Editing a minibinder against a Kribbella acetyltransferase

The chemical problem at this site was how to cover a few hydrophobic side chains while also satisfying the arginines, histidines and exposed backbone groups scattered among them. The target was a putative GNAT family acetyltransferase from Kribbella, and the binder was a helical miniprotein of 67 residues. Nothing here came from a binding experiment; every structure and outcome was predicted.

Target sequence: MSSEGQAAAAEDLIDNTGQGRFELCRDGELVGWLYYTHLRPNRYALQHTEVESSHQHQGVAGAMVRRVLDEIRSREGTITAICPFVVDYLSRTTTYADLIDGRHPGYSNRAAAESAARAKAGG

Starting binder: MSEEELEERLLESIAYASREVRMEFLRRLREKVGAKDNNYEALSKHFSVRELAAIFERVLAEARARQ

A model of the two together, with the target as the first chain:
């Protein structure tokens, strides 16, 4: 409740189910987005992260991932870590280890995730 | 294989697929249902696992043929 009074730089996480992505907005401006697929049972494959070019190197991706993981926890969901940034984020903390899907955990290291992402981009 | 095994393999394949493959797959599901959003969890309820797997495999095969 009191955190709403601290939102001078309004930061909202929006779940755009139509586009299959979470969107981080600051003062109404879209600054980052994280593409996902919502699978059964209540699994979120976190697949690709983008940050608006003028907001890079400002902690947007990290803030967005944290907010997304908190949201999925509140939904009692699990995650499959596909996106290289998400994989790297999870390697730096244990806070969200409990969310990693037991059946489909995703990549275990950033290099594997980056290699796979590069292959999908084609060449 | 059992339907449960087929579904888990399908879900894994969707999770690791390229965005191009995933978006085309979801587009075909939306078209068949007449829906507009990309919510796989909701869309999939209109299909059997075998139907979903068949559609997904066709999308993959067509994508590979374009490369």

In the starting model, binder helix 1 supplied much of the interface. Its E7 formed a salt bridge with target R40, its E8 lay against target R103 and H104, and its L11 and I14 covered target L39. Further along, binder A15 made a backbone hydrogen bond to target Q47, and binder Y16 rested on target I82 and Y107. Helix 2 reached target Y35 and Q47, while helix 3 ran beside target H38, L39 and R40. Each mutant was made from, and compared with, the best design so far, called the incumbent. Edits always refer to the binder.

1. Y16W/N38L was far inferior to the starting design by the score. Binder Y16 had combined its side-chain packing with a backbone hydrogen bond to target K120, and the binder's loop residue N38 had hydrogen-bonded to the backbone of target G18. The mutant could not be placed reliably on the target. Tryptophan needs more room and leucine has no polar side-chain group, so either edit could have contributed.

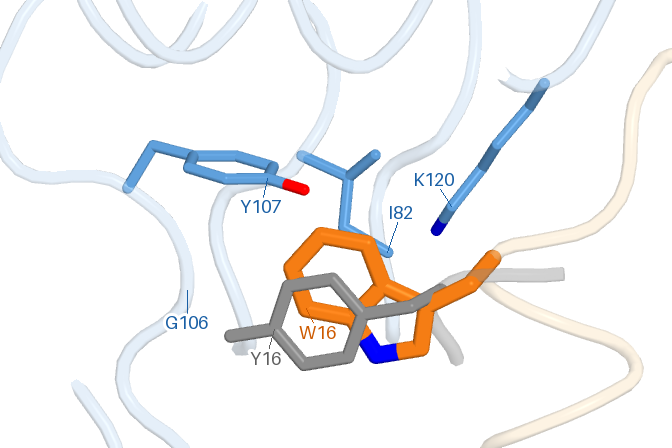
Y16W, with the old side chain in gray, the new one in orange, and target I82, G106, Y107 and K120 in blue. Dashes in these pictures mark polar contacts in a single prediction; the description keeps to bonds found in a majority of the models.

2. With Y16D/A17Q, predicted affinity decreased sharply. Again no trustworthy binding geometry emerged. Binder A17, in the loop after helix 1, had only grazed target K120. Putting a short, charged aspartate where tyrosine had covered target I82 and Y107 was a plausible cost, although the edits were not separated.

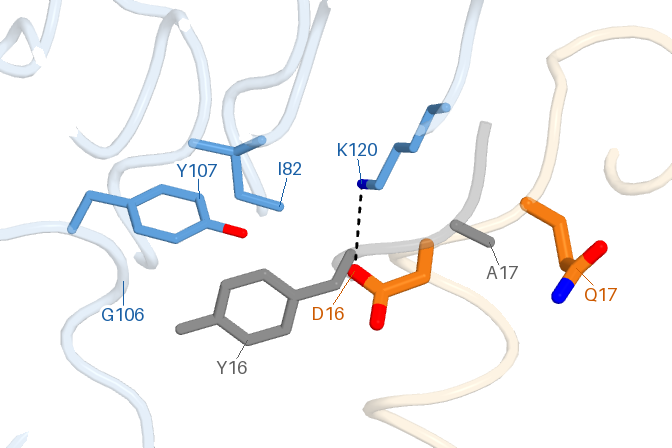
Y16D/A17Q near target I82, Y107 and K120.

3. Y16L left the modelled interaction essentially unchanged, and the starting design remained the incumbent. Leucine kept both the packing against target I82 and Y107 and the backbone hydrogen bond to target K120. This suggested that neither the aromatic ring nor its hydroxyl was essential, and that a reasonably large aliphatic side chain could do the same job.

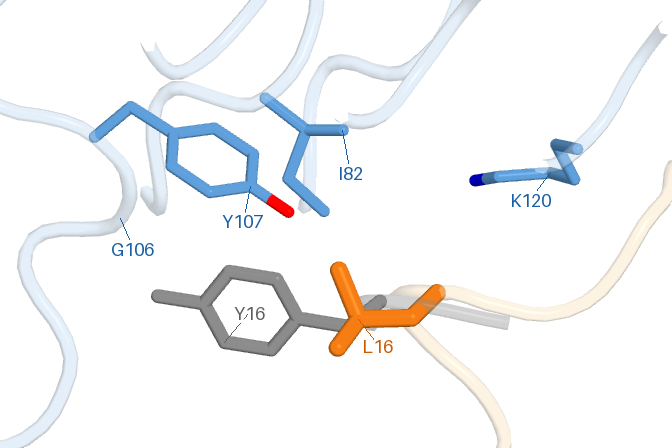
Y16L beside target I82, Y107 and K120.

4. E7M/I14L underperformed badly in silico. In helix 1, methionine still lay against target R40 but could not form the glutamate's salt bridge. Leucine at binder position 14 kept the contact with target L39 and also reached target T37. The extra contact did not make a better design, and the loss could have come from the missing charge, the altered branching or both.

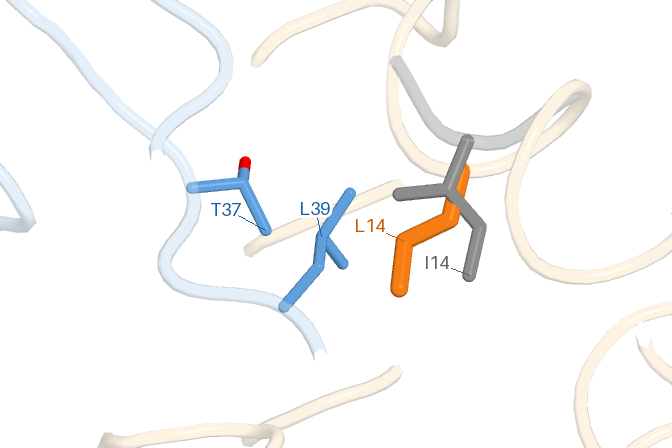
I14L with target T37 and L39.

5. E7D/I14R was expected to reduce affinity greatly. Its placement was too uncertain for new contacts to be read. Aspartate shortened the acid that had paired with target R40, while arginine put a long, charged side chain where isoleucine had met target L39. A charge beside that leucine could well have been costly, but this was only an inference from the old structure.

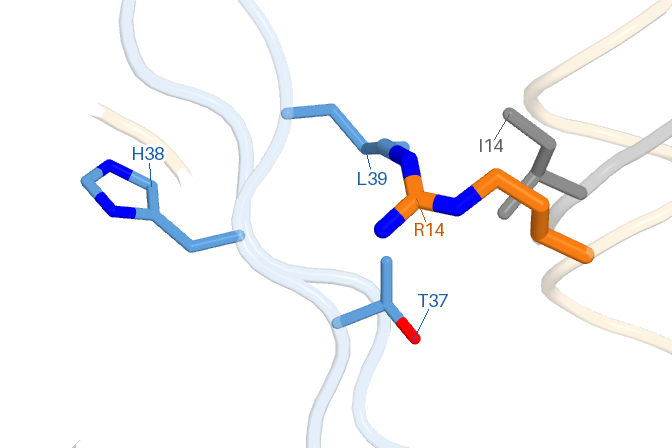
I14R alongside target T37, H38 and L39.

6. The modelled interaction became much weaker with E12S/A15V/A17P. Binder positions 12 and 17 stayed in marginal contact with target H104 and K120, respectively. Valine at 15 retained the backbone bond to target Q47 and added packing against target A45, but binder R22 lost its own hydrogen bond to target Q47. Added bulk or proline's restricted backbone may have shifted the neighbouring helix.

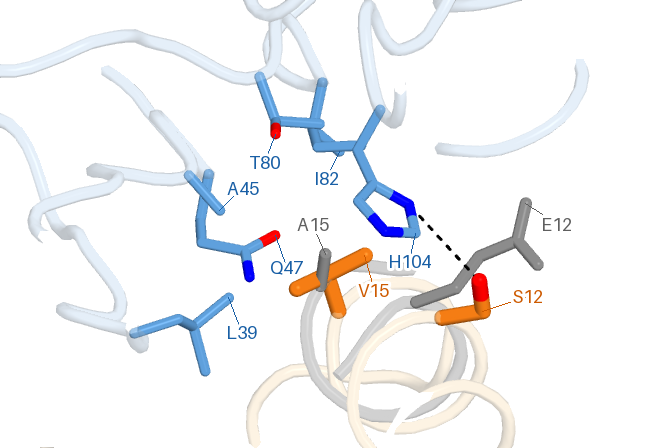
A15V and E12S with target L39, A45, Q47, I82 and H104.

7. S18E/Y40F outperformed the starting design in silico and became the incumbent. In the binder's first loop, S18 had no lasting partner, whereas glutamate just reached the positively charged target K120. In helix 3, phenylalanine preserved the packing against target L39 without the tyrosine hydroxyl. Elsewhere, binder E12 gained a salt bridge to target R43 and a hydrogen bond to target H104. Better seating of helix 1 may therefore have mattered, though neither edit could be credited alone.

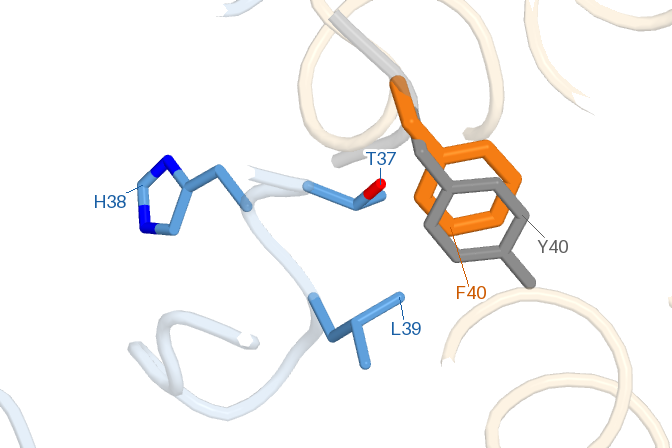
Y40F next to target T37, H38 and L39.

8. Y16V/N38T/S44Q was far inferior to the new incumbent by the score. Valine only brushed target I82, giving up the packing against target Y107 and the backbone bond to target K120. Threonine lost the loop's contact with target G18. Glutamine in helix 3 kept serine's hydrogen bond to target R40 and added packing, and binder R30 gained a bond to the backbone of target G18. Since leucine had been tolerated at 16, valine's shorter reach was a likely contributor.

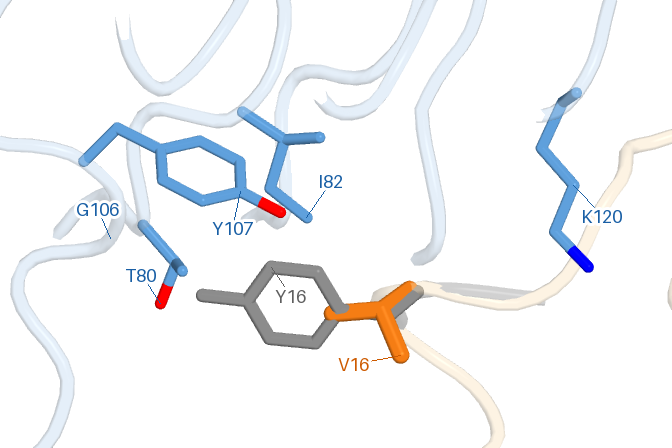
Y16V among target T80, I82, Y107 and K120.

9. Predicted affinity held roughly steady with F40K, which was not carried forward. Lysine left target L39 and made only glancing contact with target H38 and Y44. The surrounding interface rearranged: binder E41 lost its backbone pairing and packing with target H38, and binder R19 lost its bond to the backbone of target Q19. In exchange, binder R30 and N39 bonded to target T17, and binder A42 settled against target H38. The tie seemed to reflect compensating contacts.

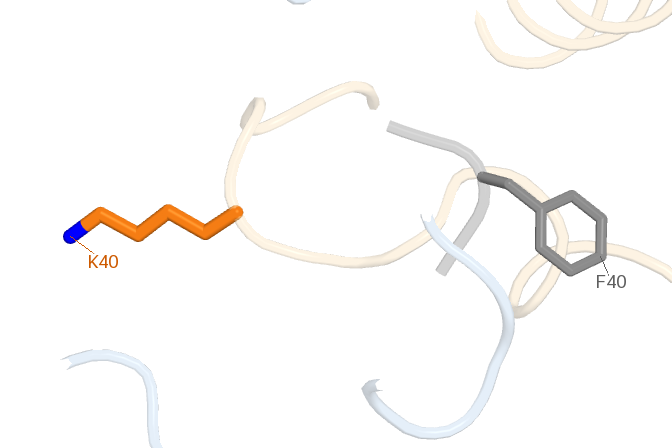
F40K, with the old binder laid onto the new pose.

10. F40V weakened the modelled interaction. Valine still met target L39 and also touched target T37, so the contacts alone did not explain the decline. Possibly a small, β-branched side chain filled the space less well than the ring, or suited helix 3 less well.

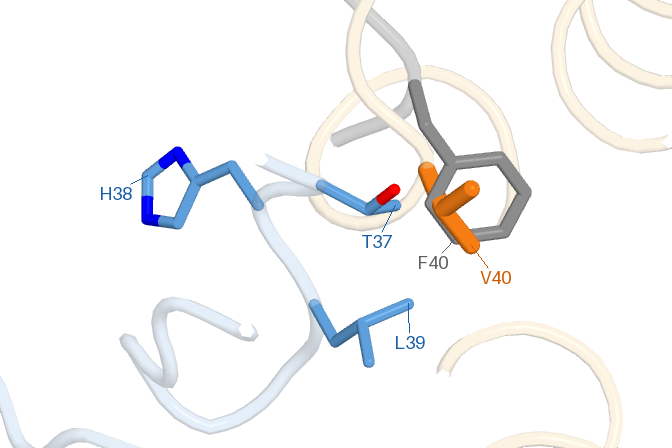
F40V with target T37, H38 and L39.

11. E8D increased predicted affinity and joined S18E/Y40F in the incumbent. Aspartate in helix 1 kept the salt bridge to target R103 and the hydrogen bond to target H104, while shedding glutamate's packing against that histidine. No new contact accounted for the gain. One possibility was that an acid shorter by one methylene made the same polar interactions with less flexibility to give up.

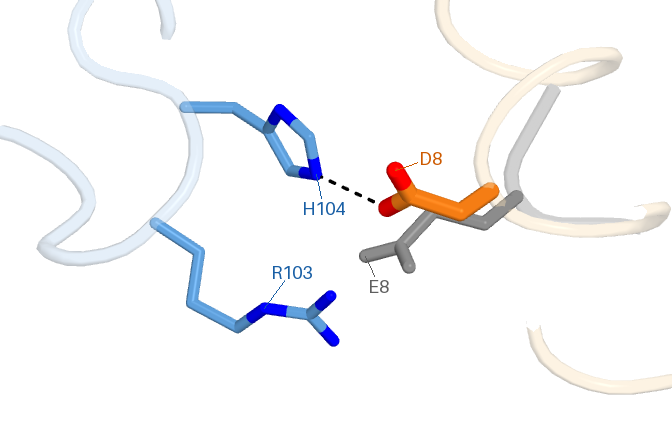
E8D beside target R103 and H104.

12. I14V/S44N underperformed in silico. Binder I14 now only skimmed target T37, L39 and Q47, and the smaller valine no longer reached that leucine. Asparagine at 44 hydrogen-bonded to target R40 and lay against it, but the backbone hydrogen bond seen with serine was gone. Binder L11 also moved from target R40 to L39. Either edit might have disturbed the fit around this target segment.

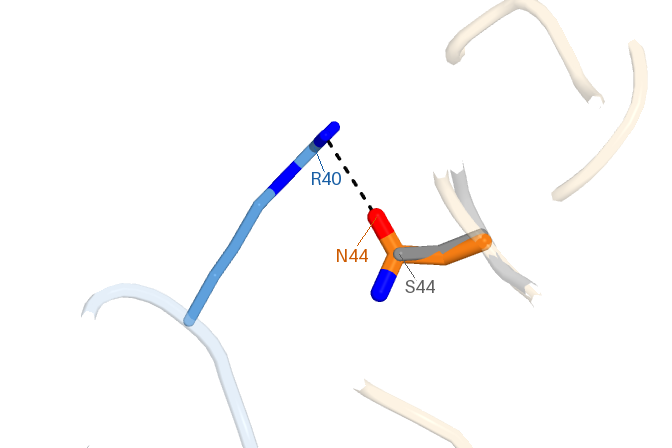
S44N and target R40.

13. A15V on its own was expected to reduce affinity. Valine kept the backbone bond to target Q47 and added hydrophobic contacts with target L39, A45 and I82. However, binder R19 lost its hydrogen bonds to target Q19, and binder L11 shifted from target R40 to L39. As in mutant 6, valine here came with a loss of polar contacts from helix 2, suggesting that alanine's small size let the rest of the binder sit properly.

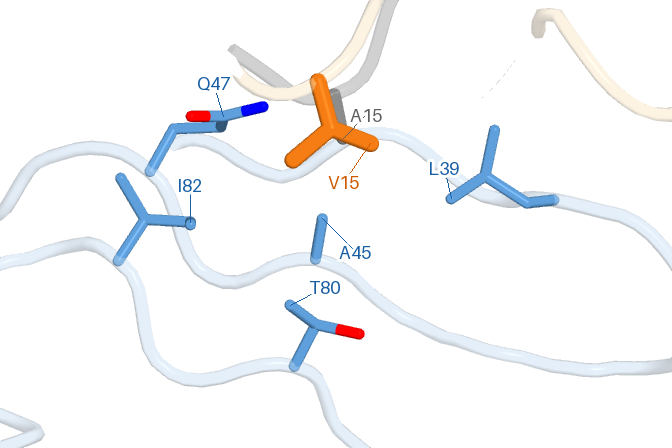
A15V amid target L39, A45, Q47, T80 and I82.

14. Predicted affinity decreased with E12A. The helix 1 glutamate had formed a salt bridge with target R43 and had both hydrogen-bonded to and leaned on target H104. Alanine kept none of this, and binder E41 also lost its packing against target R40. As a single edit, this gave fairly direct support for a long acidic side chain at binder position 12.

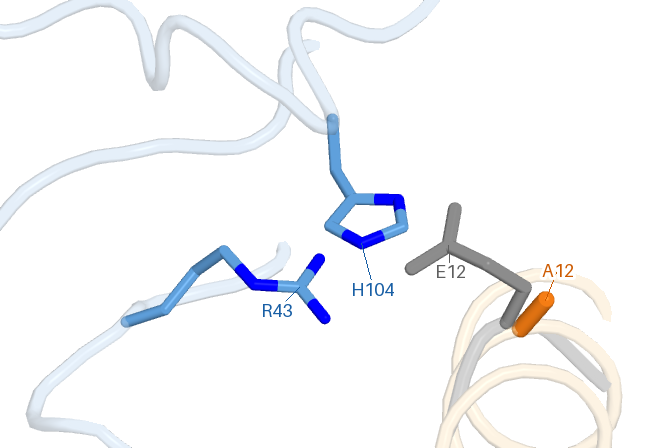
E12A near target R43 and H104.

15. E7K/L11N/N39D was superior by the score, and all three edits entered the incumbent. Lysine gave up the salt bridge to target R40 and found no stable partner. Where leucine at 11 had rested on that arginine, asparagine hydrogen-bonded to its backbone and packed against target L39. In the loop before helix 3, aspartate turned a faint contact with target H38 into a hydrogen bond with packing. Binder R30, D37 and K45 gained contacts with target G18, T17 and R40, respectively, while binder N38 left target G18. The new polar contacts plausibly outweighed the lost salt bridge, but individual contributions were unresolved.

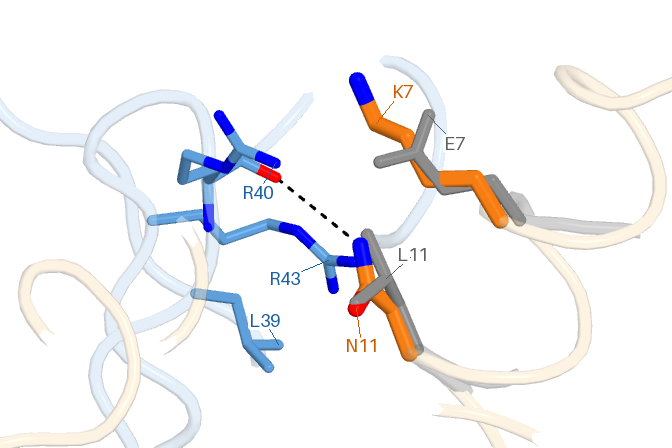
L11N and E7K with target L39, R40 and R43.

16. A15Y/R19Y/K45Y made the modelled interaction far weaker. Tyrosine at 15 kept the backbone bond to target Q47, contacted target L39, A45 and I82, and hydrogen-bonded to target R43. Meanwhile binder E12 lost its bonds to target R43 and H104, and binder E4 replaced D8 as the salt-bridge partner of target R103. Tyrosine at 19 lay against target Q19 and Y35 without arginine's hydrogen bonds, and position 45 stayed against target R40. The added bulk appeared to buy packing at the expense of the polar network.

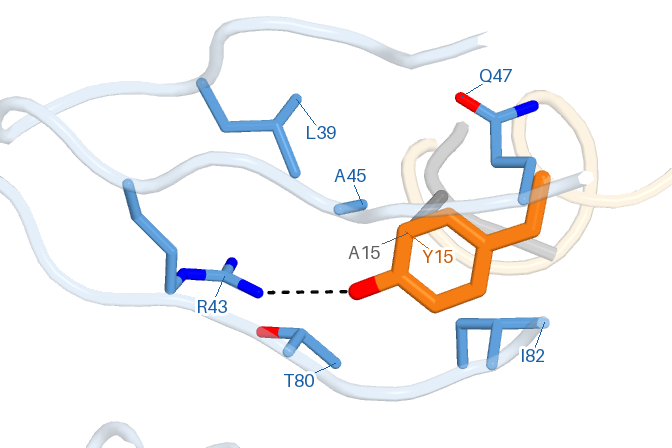
A15Y among target L39, R43, A45, Q47 and I82.

17. A17R/E41D/S44N underperformed in silico by a wide margin. Arginine at 17 remained peripheral, near target Q47 and K120. In helix 3, aspartate still touched target H38 but lost glutamate's backbone-to-backbone hydrogen bond with it, along with the packing against target R40. Asparagine lost serine's hydrogen bond to that arginine. Binder R30, D37 and F40 also lost contacts with target G18, T17 and T37, suggesting that the edits together loosened this whole side of the interface.

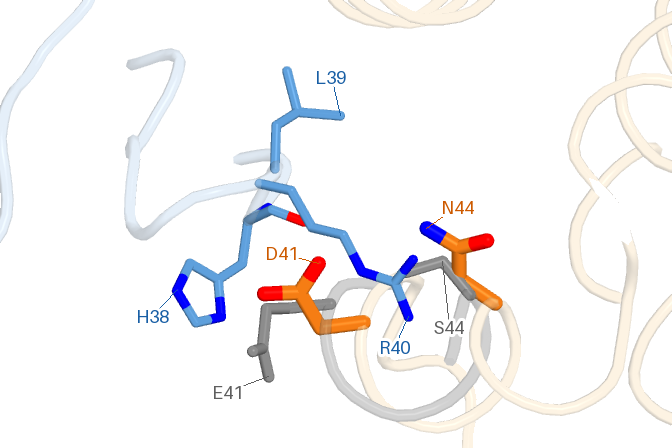
E41D and S44N alongside target H38, L39 and R40.

18. N11K/I14Q/Y16L brought a steep decrease in predicted affinity. No dependable complex was obtained. Y16L had been neutral in the starting design, which pointed tentatively to the other helix 1 edits or to the combination. Lysine replaced the asparagine that had bonded to the backbone of target R40, bringing positive charge to an already basic region, and glutamine made the lightly contacting position 14 polar.

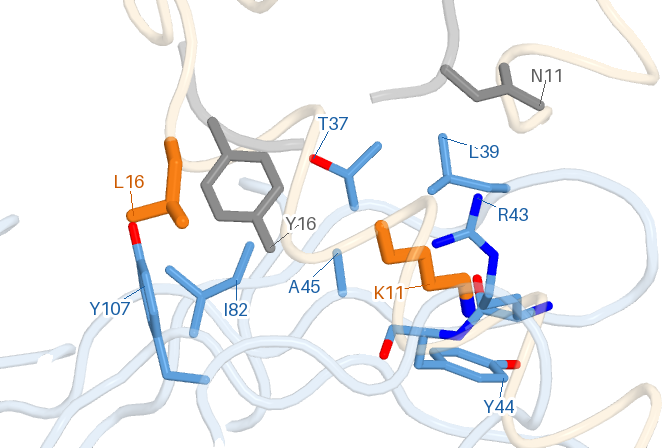
Y16L and N11K, with the mutant laid onto the earlier design's pose near target L39, R43, I82 and Y107.

19. E12D/F40I was far inferior to the incumbent by the score. Aspartate kept its contacts with target H104 but lost the salt bridge to target R43, presumably for lack of reach. Isoleucine only grazed target T37 and L39, where phenylalanine had packed. Binder R30 and D37 lost their bonds to target G18 and T17, binder N38 moved against that loop, and binder K7 came close to the like-charged target R40. The result agreed with the losses for E12A and F40V, though it could not be divided between the edits.

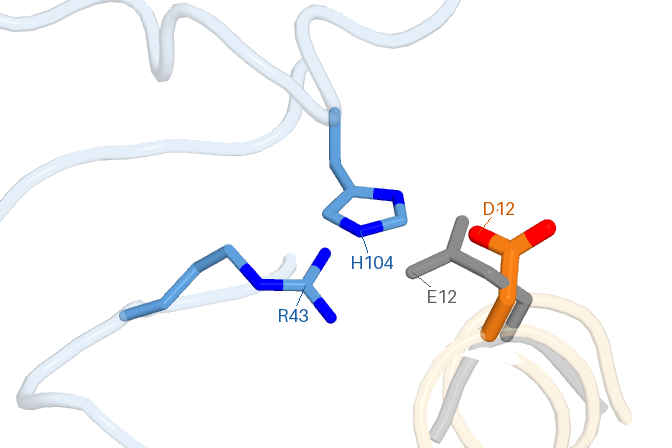
E12D beside target R43 and H104.

The best design overall was mutant 15, which carried E7K/E8D/L11N/S18E/N39D/Y40F. It far outperformed the starting binder in silico, and its interface was predicted with confidence.

Final binder: MSEEELKDRLNESIAYAEREVRMEFLRRLREKVGAKDNDFEALSKHFSVRELAAIFERVLAEARARQ

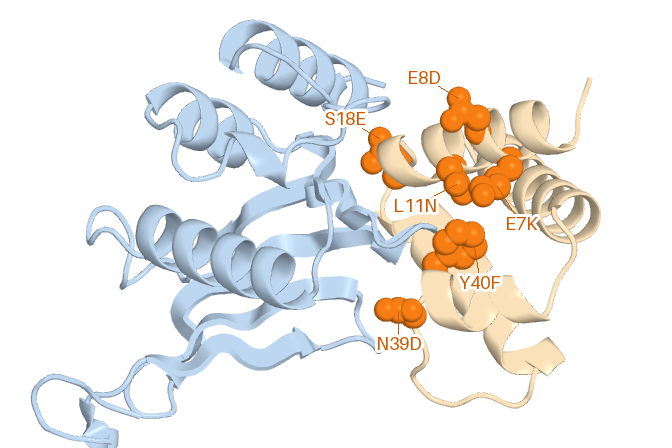
The whole final complex, with the target in pale blue, the binder in pale orange and the side chains that differ from the start as orange spheres.

The predictions favored acids of suitable length on binder helix 1: aspartate at 8 for target R103 and H104, and glutamate at 12 for target R43 and H104. They also favored a small alanine at binder position 15, with its backbone bonded to target Q47, and a sizeable hydrophobic side chain at 16, tyrosine or leucine, over target I82 and Y107. At binder position 40, phenylalanine against target T37 and L39 did better than valine, while lysine matched it with a rearranged interface.

Much of the remaining modelled interface depended on hydrogen bonds, often to the target's backbone. Binder N11, D39, E41 and S44 engaged the target segment from H38 to R40, although the new residues at 11 and 39 were only assessed as part of a group. The binder's helix 2 arginines R19, R22 and R30 reached target Q19, Q47 and G18, respectively.

The predictions argued against enlarging binder position 15, removing the acid at 12 or putting valine at 40. More tentatively, because these edits came in combinations, they disfavored shortening the acids at 12 and 41, placing short or very bulky residues at 16, and replacing binder I14 or S44. Added packing repeatedly failed to help when it came with the loss of established hydrogen bonds or salt bridges.